# Nanobody variants against a putative NrdI-like protein

The target is a putative NrdI-like protein from Lactobacillales.

Target sequence: MKVYFEFRNGVFVKVVYLSLTGKTRQFVKKLNWDFIEISKKNSTVQMEEPYIVITPTYGEQVANFFYEFIDFGENRSLLKGVAGSGNRNFNTSFCSNARALAVKYEIPLLHCFENQGTDKDVQILIEKVREIG

Starting nanobody, numbered sequentially along its chain: EVQLVESGGGLVQPGGSLRLSCAASGFTSSDYETSWVRQAPGKGLEWVATINEDTGRTDYVDSVKGRFTISRDNAKKSLYLQMNSLRAEDTAVYYCAKMGTVPGARYYRGQGTLVTVSS

Modelled complex:
Amino acid sequence: MKVYFEFRNGVFVKVVYLSLTGKTRQFVKKLNWDFIEISKKNSTVQMEEPYIVITPTYGEQVANFFYEFIDFGENRSLLKGVAGSGNRNFNTSFCSNARALAVKYEIPLLHCFENQGTDKDVQILIEKVREIG
Amino acid sequence: EVQLVESGGGLVQPGGSLRLSCAASGFTSSDYETSWVRQAPGKGLEWVATINEDTGRTDYVDSVKGRFTISRDNAKKSLYLQMNSLRAEDTAVYYCAKMGTVPGARYYRGQGTLVTVSS
């Protein structure tokens, strides 16, 4: 007997993310979607289904992991959008890694949120992903 | 029809200033953020600055913070980038872009305007 998870509203999109401090992971868990957390070890995994990226702002190393992942195999063709986290209080470029990915790959920047995000941030991202056609 | 037309590029010495303009037409939706992006010779596209059309909020890449200012004039449907304290690494073709904020929204950029920072 197979057990299937009921997928809300018919959206079938995986989340690929990296979390440095655990805050991005906290946000991703609130979505209750299928996900892959990338690291040095798995930055060259071939995706088999449509996905979005969620990236923290910090560090050029983070962007390089996503460049390596997205450019691997056919992963570029399955990428549907990007979201990002940041913190306006640290005088860093808010959402800069997500904006860099959106520009480089010419994909939608779905949402930018601070830290682990709020319930409203979760609702906004869910709404944006439902519009993926 | 969507159009984005950049102007104001040129040759300038390090430490100098330029003001870029973008005339935008055919956009009637808040499904876009308006941005300046650039492409240095032999390199890929780099995000520079964004202004949110609904809130007016601005964001910048770290390398230009304090030197560049994005602004808009809603009456003229125009976007501006004031660039001060220019450096050699700012040499690039600068594009005005409309970045989709929802799936299915298209990415638009104009033909670009060249900025050369050289002594």

All structures and outcomes here are computed predictions, and none has been tested experimentally.

## Variant 1: M99I

The binder's Met99, in CDR3, rested against target Val103. M99I made predicted binding much stronger and was carried forward. Ile99 lightly touched target Ala102, Val103, Ile107 and Leu109. A compact, branched side chain may suit this hydrophobic patch better than flexible methionine, though such light contacts do not fully explain the gain.

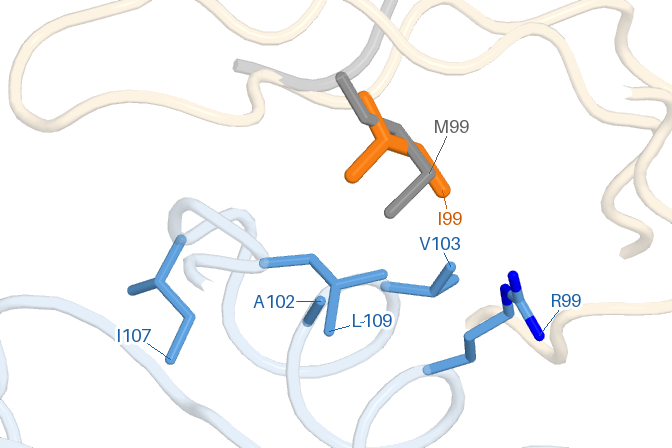
M99I, with the old side chain gray, the new one orange, and target Arg99, Ala102, Val103, Ile107 and Leu109 blue. Dashes in these pictures mark polar contacts in a single prediction; the text follows the consensus of the predictions, so the two can differ.

## Variant 2: T50D

Thr50, in CDR2, packed against target Arg99. With T50D included, the binder was predicted to fall far short of the best design so far. No reliable pose emerged. An acid near arginine looks attractive, but the position may depend on threonine's shape and neutrality.

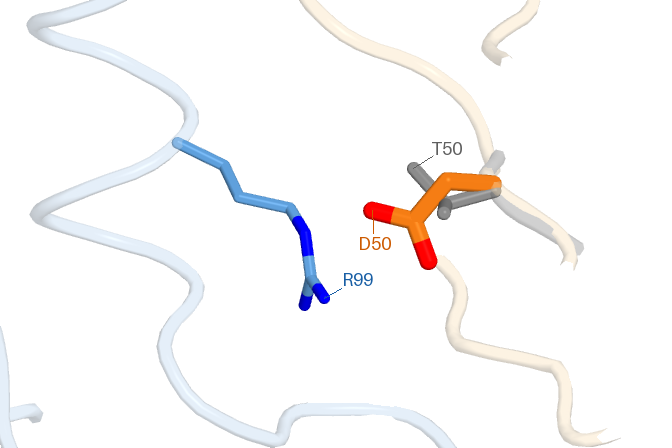
T50D laid onto the earlier design's pose, beside target Arg99.

## Variant 3: T34S+R57E

Thr34, in CDR1, had no stable target contact, while Arg57, in CDR2, lay against the like-charged target Arg88. Against the best design so far, the pair was predicted to bind more weakly. Ser34 stayed off the target and Glu57 formed a salt bridge with Arg88, but binder Asp59 stopped packing against target Arg99. That shift, or a change within the nanobody's fold, may have outweighed the new bridge.

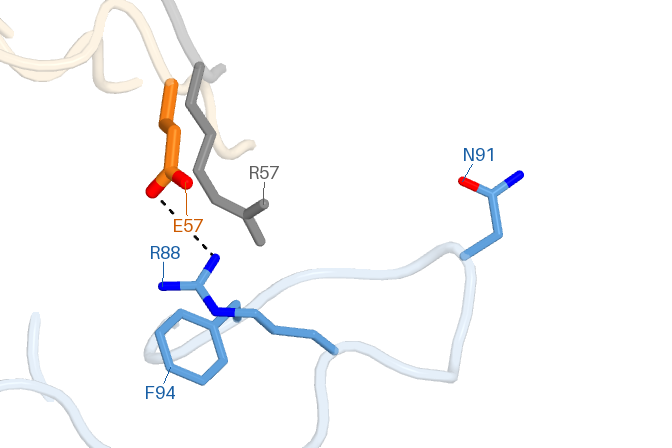
R57E with target Arg88, Asn91 and Phe94.

## Variant 4: D59S+G100L

Asp59, in CDR2, formed a salt bridge with target Arg99, and Gly100, in CDR3, shared a backbone hydrogen bond with target Leu109. D59S+G100L made modelled binding much weaker. Ser59 only grazed target Asn91, Thr92, Phe94 and Arg99, and Leu100 held no lasting contact. Losing either the bridge or the backbone bond could have been responsible.

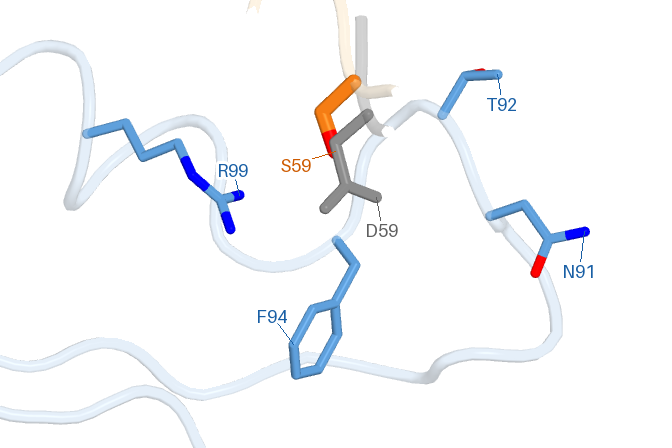
D59S with target Asn91, Thr92, Phe94 and Arg99.

## Variant 5: D59N

Binder Asp59 both packed against target Arg99 and paired with its charge. With D59N in place, the binder was expected to track the best design so far closely, and aspartate stayed. Asn59 made the same faint contacts as serine had. The salt bridge therefore seemed dispensable, which casts suspicion on G100L in the previous variant.

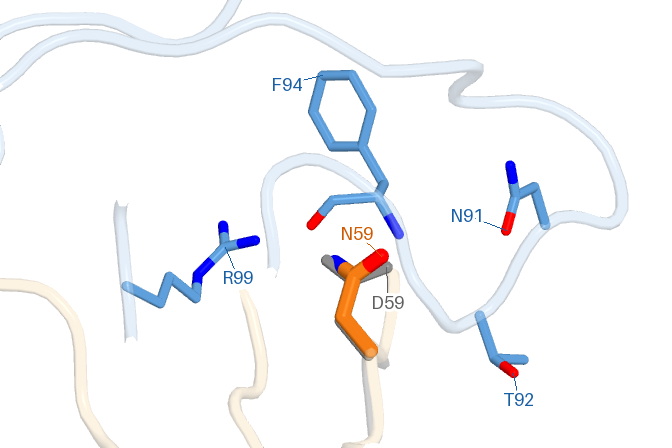
D59N with target Asn91, Thr92, Phe94 and Arg99.

## Variant 6: T58L+V102D

Thr58, in CDR2, had no regular target partner, and Val102, in CDR3, brushed target Pro108, Leu110, Lys128 and Glu131. Compared with the best design so far, predicted binding was much weaker. Leu58 gained no partner, and Asp102 kept the light contacts except with Leu110. An acid may be unwelcome on this partly hydrophobic surface near Glu131, although neither substitution was tested alone.

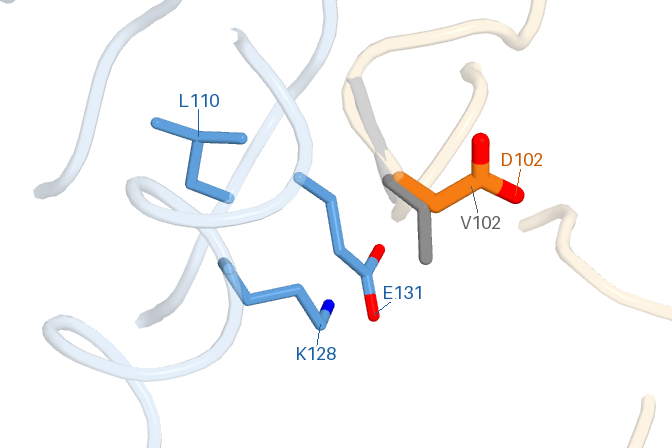
V102D with target Leu110, Lys128 and Glu131.

## Variant 7: D59E

Binder Asp59, the salt-bridge partner of target Arg99, was lengthened by one carbon. D59E made essentially no difference to predicted binding and was not kept. Glu59 lay against target Phe94 instead. Binder Thr50 lost its packing with Arg99, while binder Arg109 gained a salt bridge to target Glu106, so the changes may have balanced out.

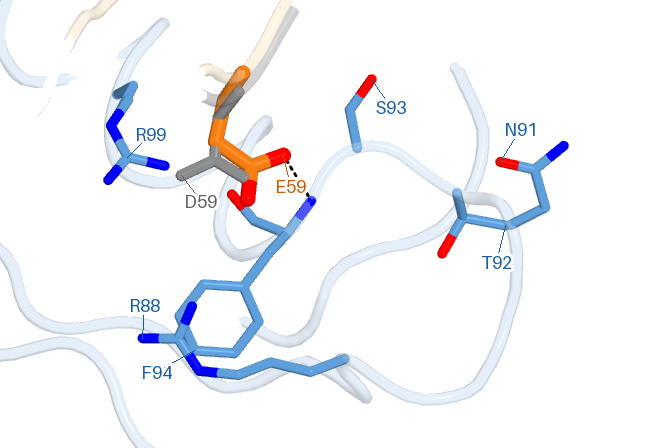
D59E with target Arg88, Phe94, Arg99 and neighbouring residues.

## Variant 8: I99W+T101I

In CDR3, Ile99 skimmed the patch around target Val103, and Thr101 hydrogen-bonded through its backbone to target Lys128. As long as both substitutions were included, the binder was predicted to trail the best design so far by a wide margin. Trp99 pressed against target Ala102, Val103 and Leu109, but Ile101 hardly reached Lys128. Binder Gly100 lost its backbone bond to Leu109, and binder Pro103 its packing with target Leu110. The added bulk may have displaced the loop.

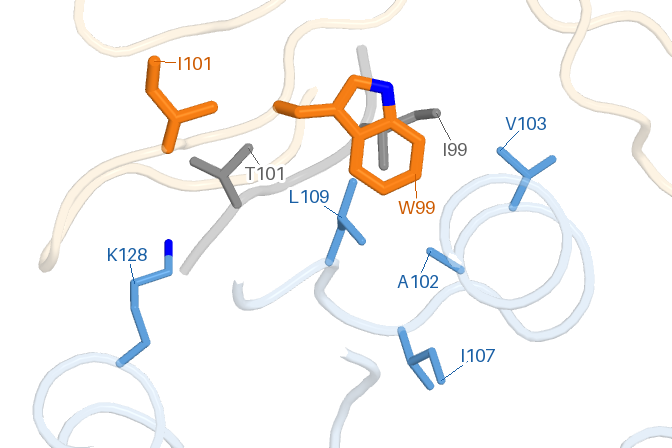
I99W+T101I with target Ala102, Val103, Ile107, Leu109 and Lys128.

## Variant 9: T50Q

Binder Thr50, which sat against target Arg99, became a longer, neutral glutamine. Relative to the best design so far, computed binding was much weaker. The pose was again too uncertain to interpret. Since an acid and an amide fared alike, shape probably mattered more than charge.

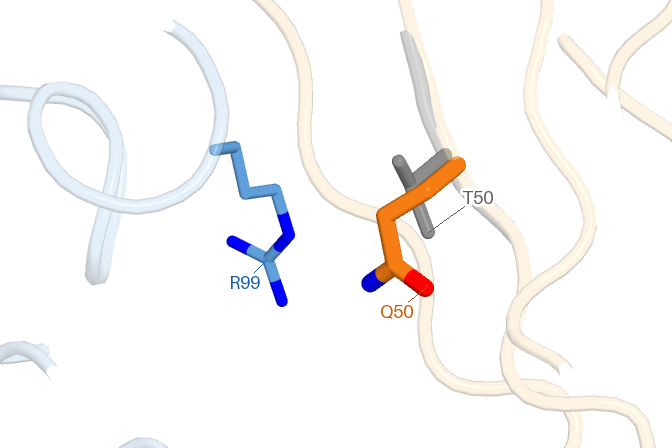
T50Q with target Arg99.

## Variant 10: T58S

Binder Thr58 made no persistent contact with the target. T58S left predicted binding about the same and was not adopted. Ser58 made none either, so the missing methyl group presumably contributed little.

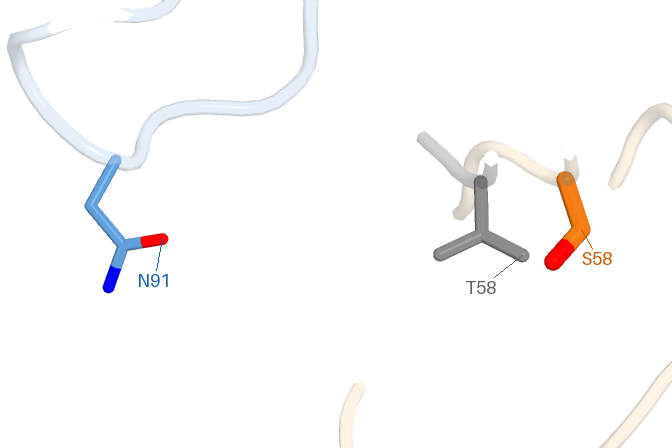
T58S with target Asn91.

## Variant 11: E33D

Glu33, in CDR1, formed a salt bridge with target Arg99. Carrying E33D, the binder was expected to underperform the best design so far. Asp33 kept the bridge and binder Arg109 gained one to target Glu106, but binder Asp59 no longer packed against Arg99. The shorter acid may have held that arginine in a less favorable position.

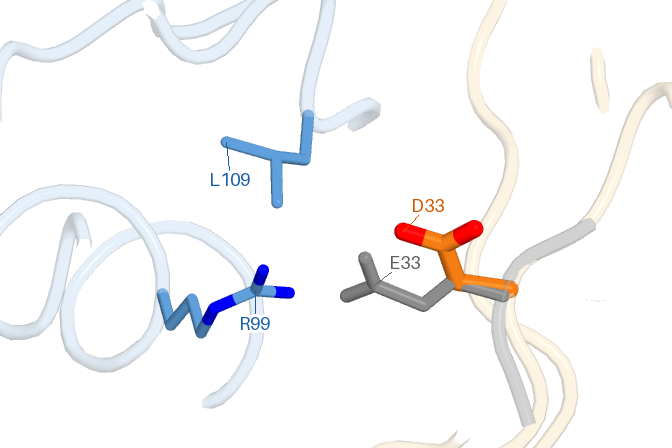
E33D with target Arg99 and Leu109.

## Variant 12: T50K+I99V

Binder Thr50 contacted target Arg99, and binder Ile99 lightly met the patch around target Val103. Set against the best design so far, the pair was much weaker in predicted binding. No dependable pose was found. Lysine could crowd and repel Arg99, consistent with the other losses at position 50, but valine's share is unknown.

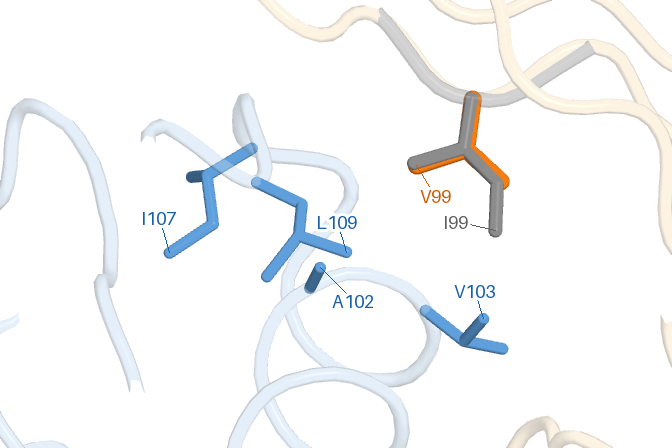
I99V with target Ala102, Val103, Ile107 and Leu109.

## Variant 13: R57G+G100P

Binder Arg57 held its positive charge close to target Arg88, and binder Gly100 bonded to the backbone of target Leu109. R57G+G100P made predicted binding stronger, and both were carried forward. Gly57 had no stable contact, while Pro100 kept the backbone bond and added packing against target Pro108. Binder Tyr107 also reached target Val103, and binder Arg109 paired with target Glu106. Relief of repulsion, a stiffer CDR3, or both may explain the gain.

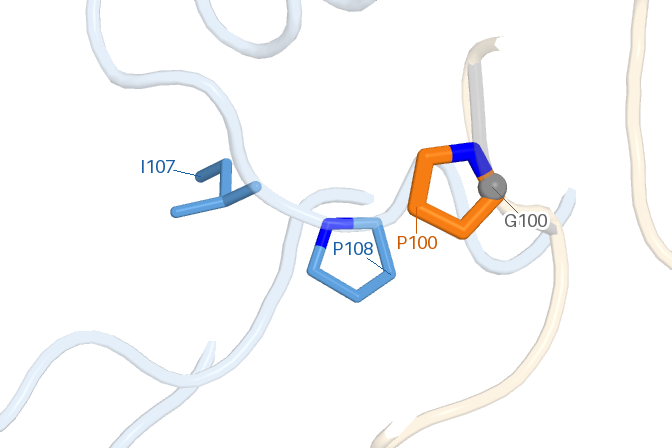
G100P with target Ile107 and Pro108.

## Variant 14: P100L+Y107I

In CDR3, Pro100 engaged target Pro108 and Leu109, and Tyr107 lay against target Val103 and Glu106. With both substitutions present, the binder was predicted to lag far behind the best design so far. Ile107 kept tyrosine's partners, but Leu100 merely brushed Leu109, and binder Asp62 lost hydrogen bonds to target Ser93. Both variants with Leu100 lacked the backbone bond to Leu109, suggesting a shared cause without isolating it.

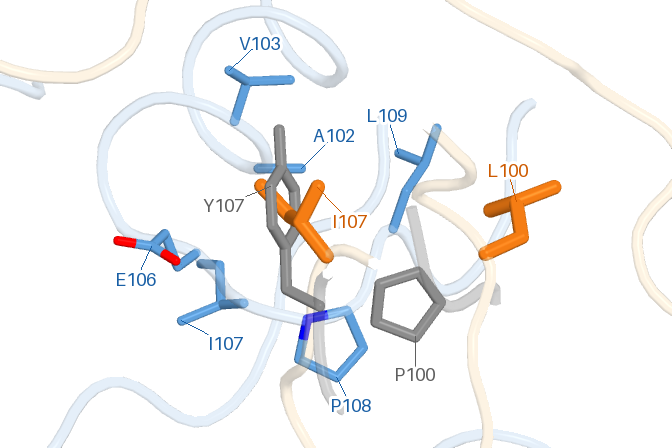
P100L+Y107I with target Val103, Glu106, Pro108, Leu109 and neighbouring residues.

## Variant 15: Y107F

Binder Tyr107, resting on target Val103 and Glu106, had its hydroxyl removed. Versus the best design so far, Y107F gave stronger predicted binding and was kept. Phe107 retained both partners, while binder Leu45 gained packing against Glu106 and binder Ile99 against Val103. The less polar ring may have let these side chains settle closer to the target helix.

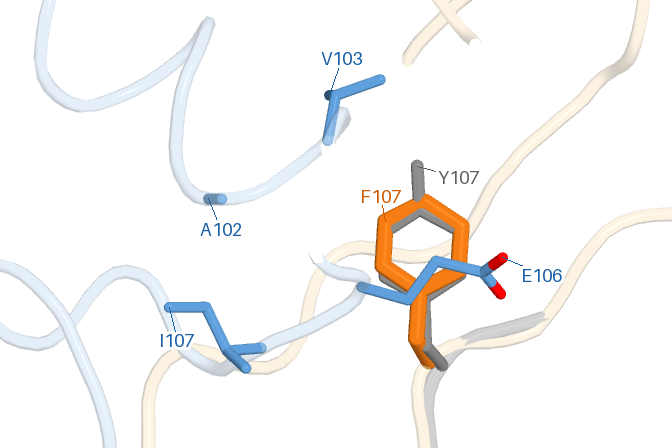
Y107F with target Ala102, Val103, Glu106 and Ile107.

## What this target wants from a binder

The best design overall carried R57G+M99I+G100P+Y107F. It was predicted to bind much more strongly than the start, with moderate confidence in the modelled interface.

Final sequence: EVQLVESGGGLVQPGGSLRLSCAASGFTSSDYETSWVRQAPGKGLEWVATINEDTGGTDYVDSVKGRFTISRDNAKKSLYLQMNSLRAEDTAVYYCAKIPTVPGARFYRGQGTLVTVSS

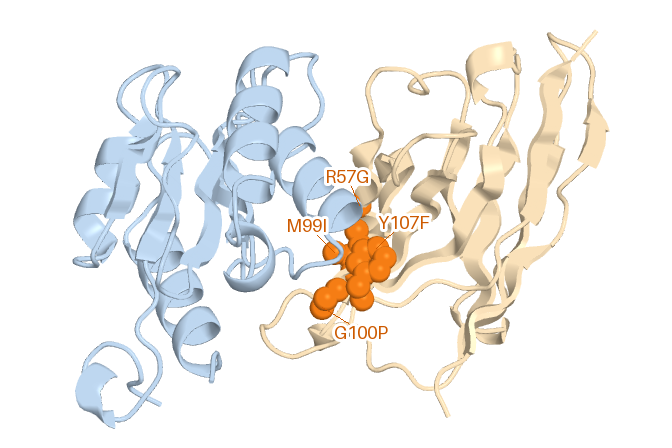
The final complex, with the target pale blue, the binder pale orange and the substituted side chains as orange spheres.

Around target Val103, the predictions favor hydrophobic side chains: isoleucine at binder position 99 and phenylalanine at 107, supported by framework Val37, Leu45 and Trp47. In CDR3 they favor a loop that keeps its backbone bond to target Leu109, as it did with Pro100, while binder Thr101 and Pro103 engage the region around target Lys128.

Beside target Arg99, they favor glutamate's reach at binder position 33 and a compact threonine at 50, whereas 59 accepts aspartate, asparagine or glutamate. Glycine at 57 was favored together with Pro100. Framework Tyr60, Asp62 and Lys65 hold the target loop around Ser93, and binder Arg109 pairs with target Glu106.

The predictions argue against charged or longer side chains at binder position 50 and a shorter acid at 33. From paired substitutions only, they also caution against tryptophan at 99, leucine at 100 and aspartate at 102, and against assuming that an added salt bridge will help.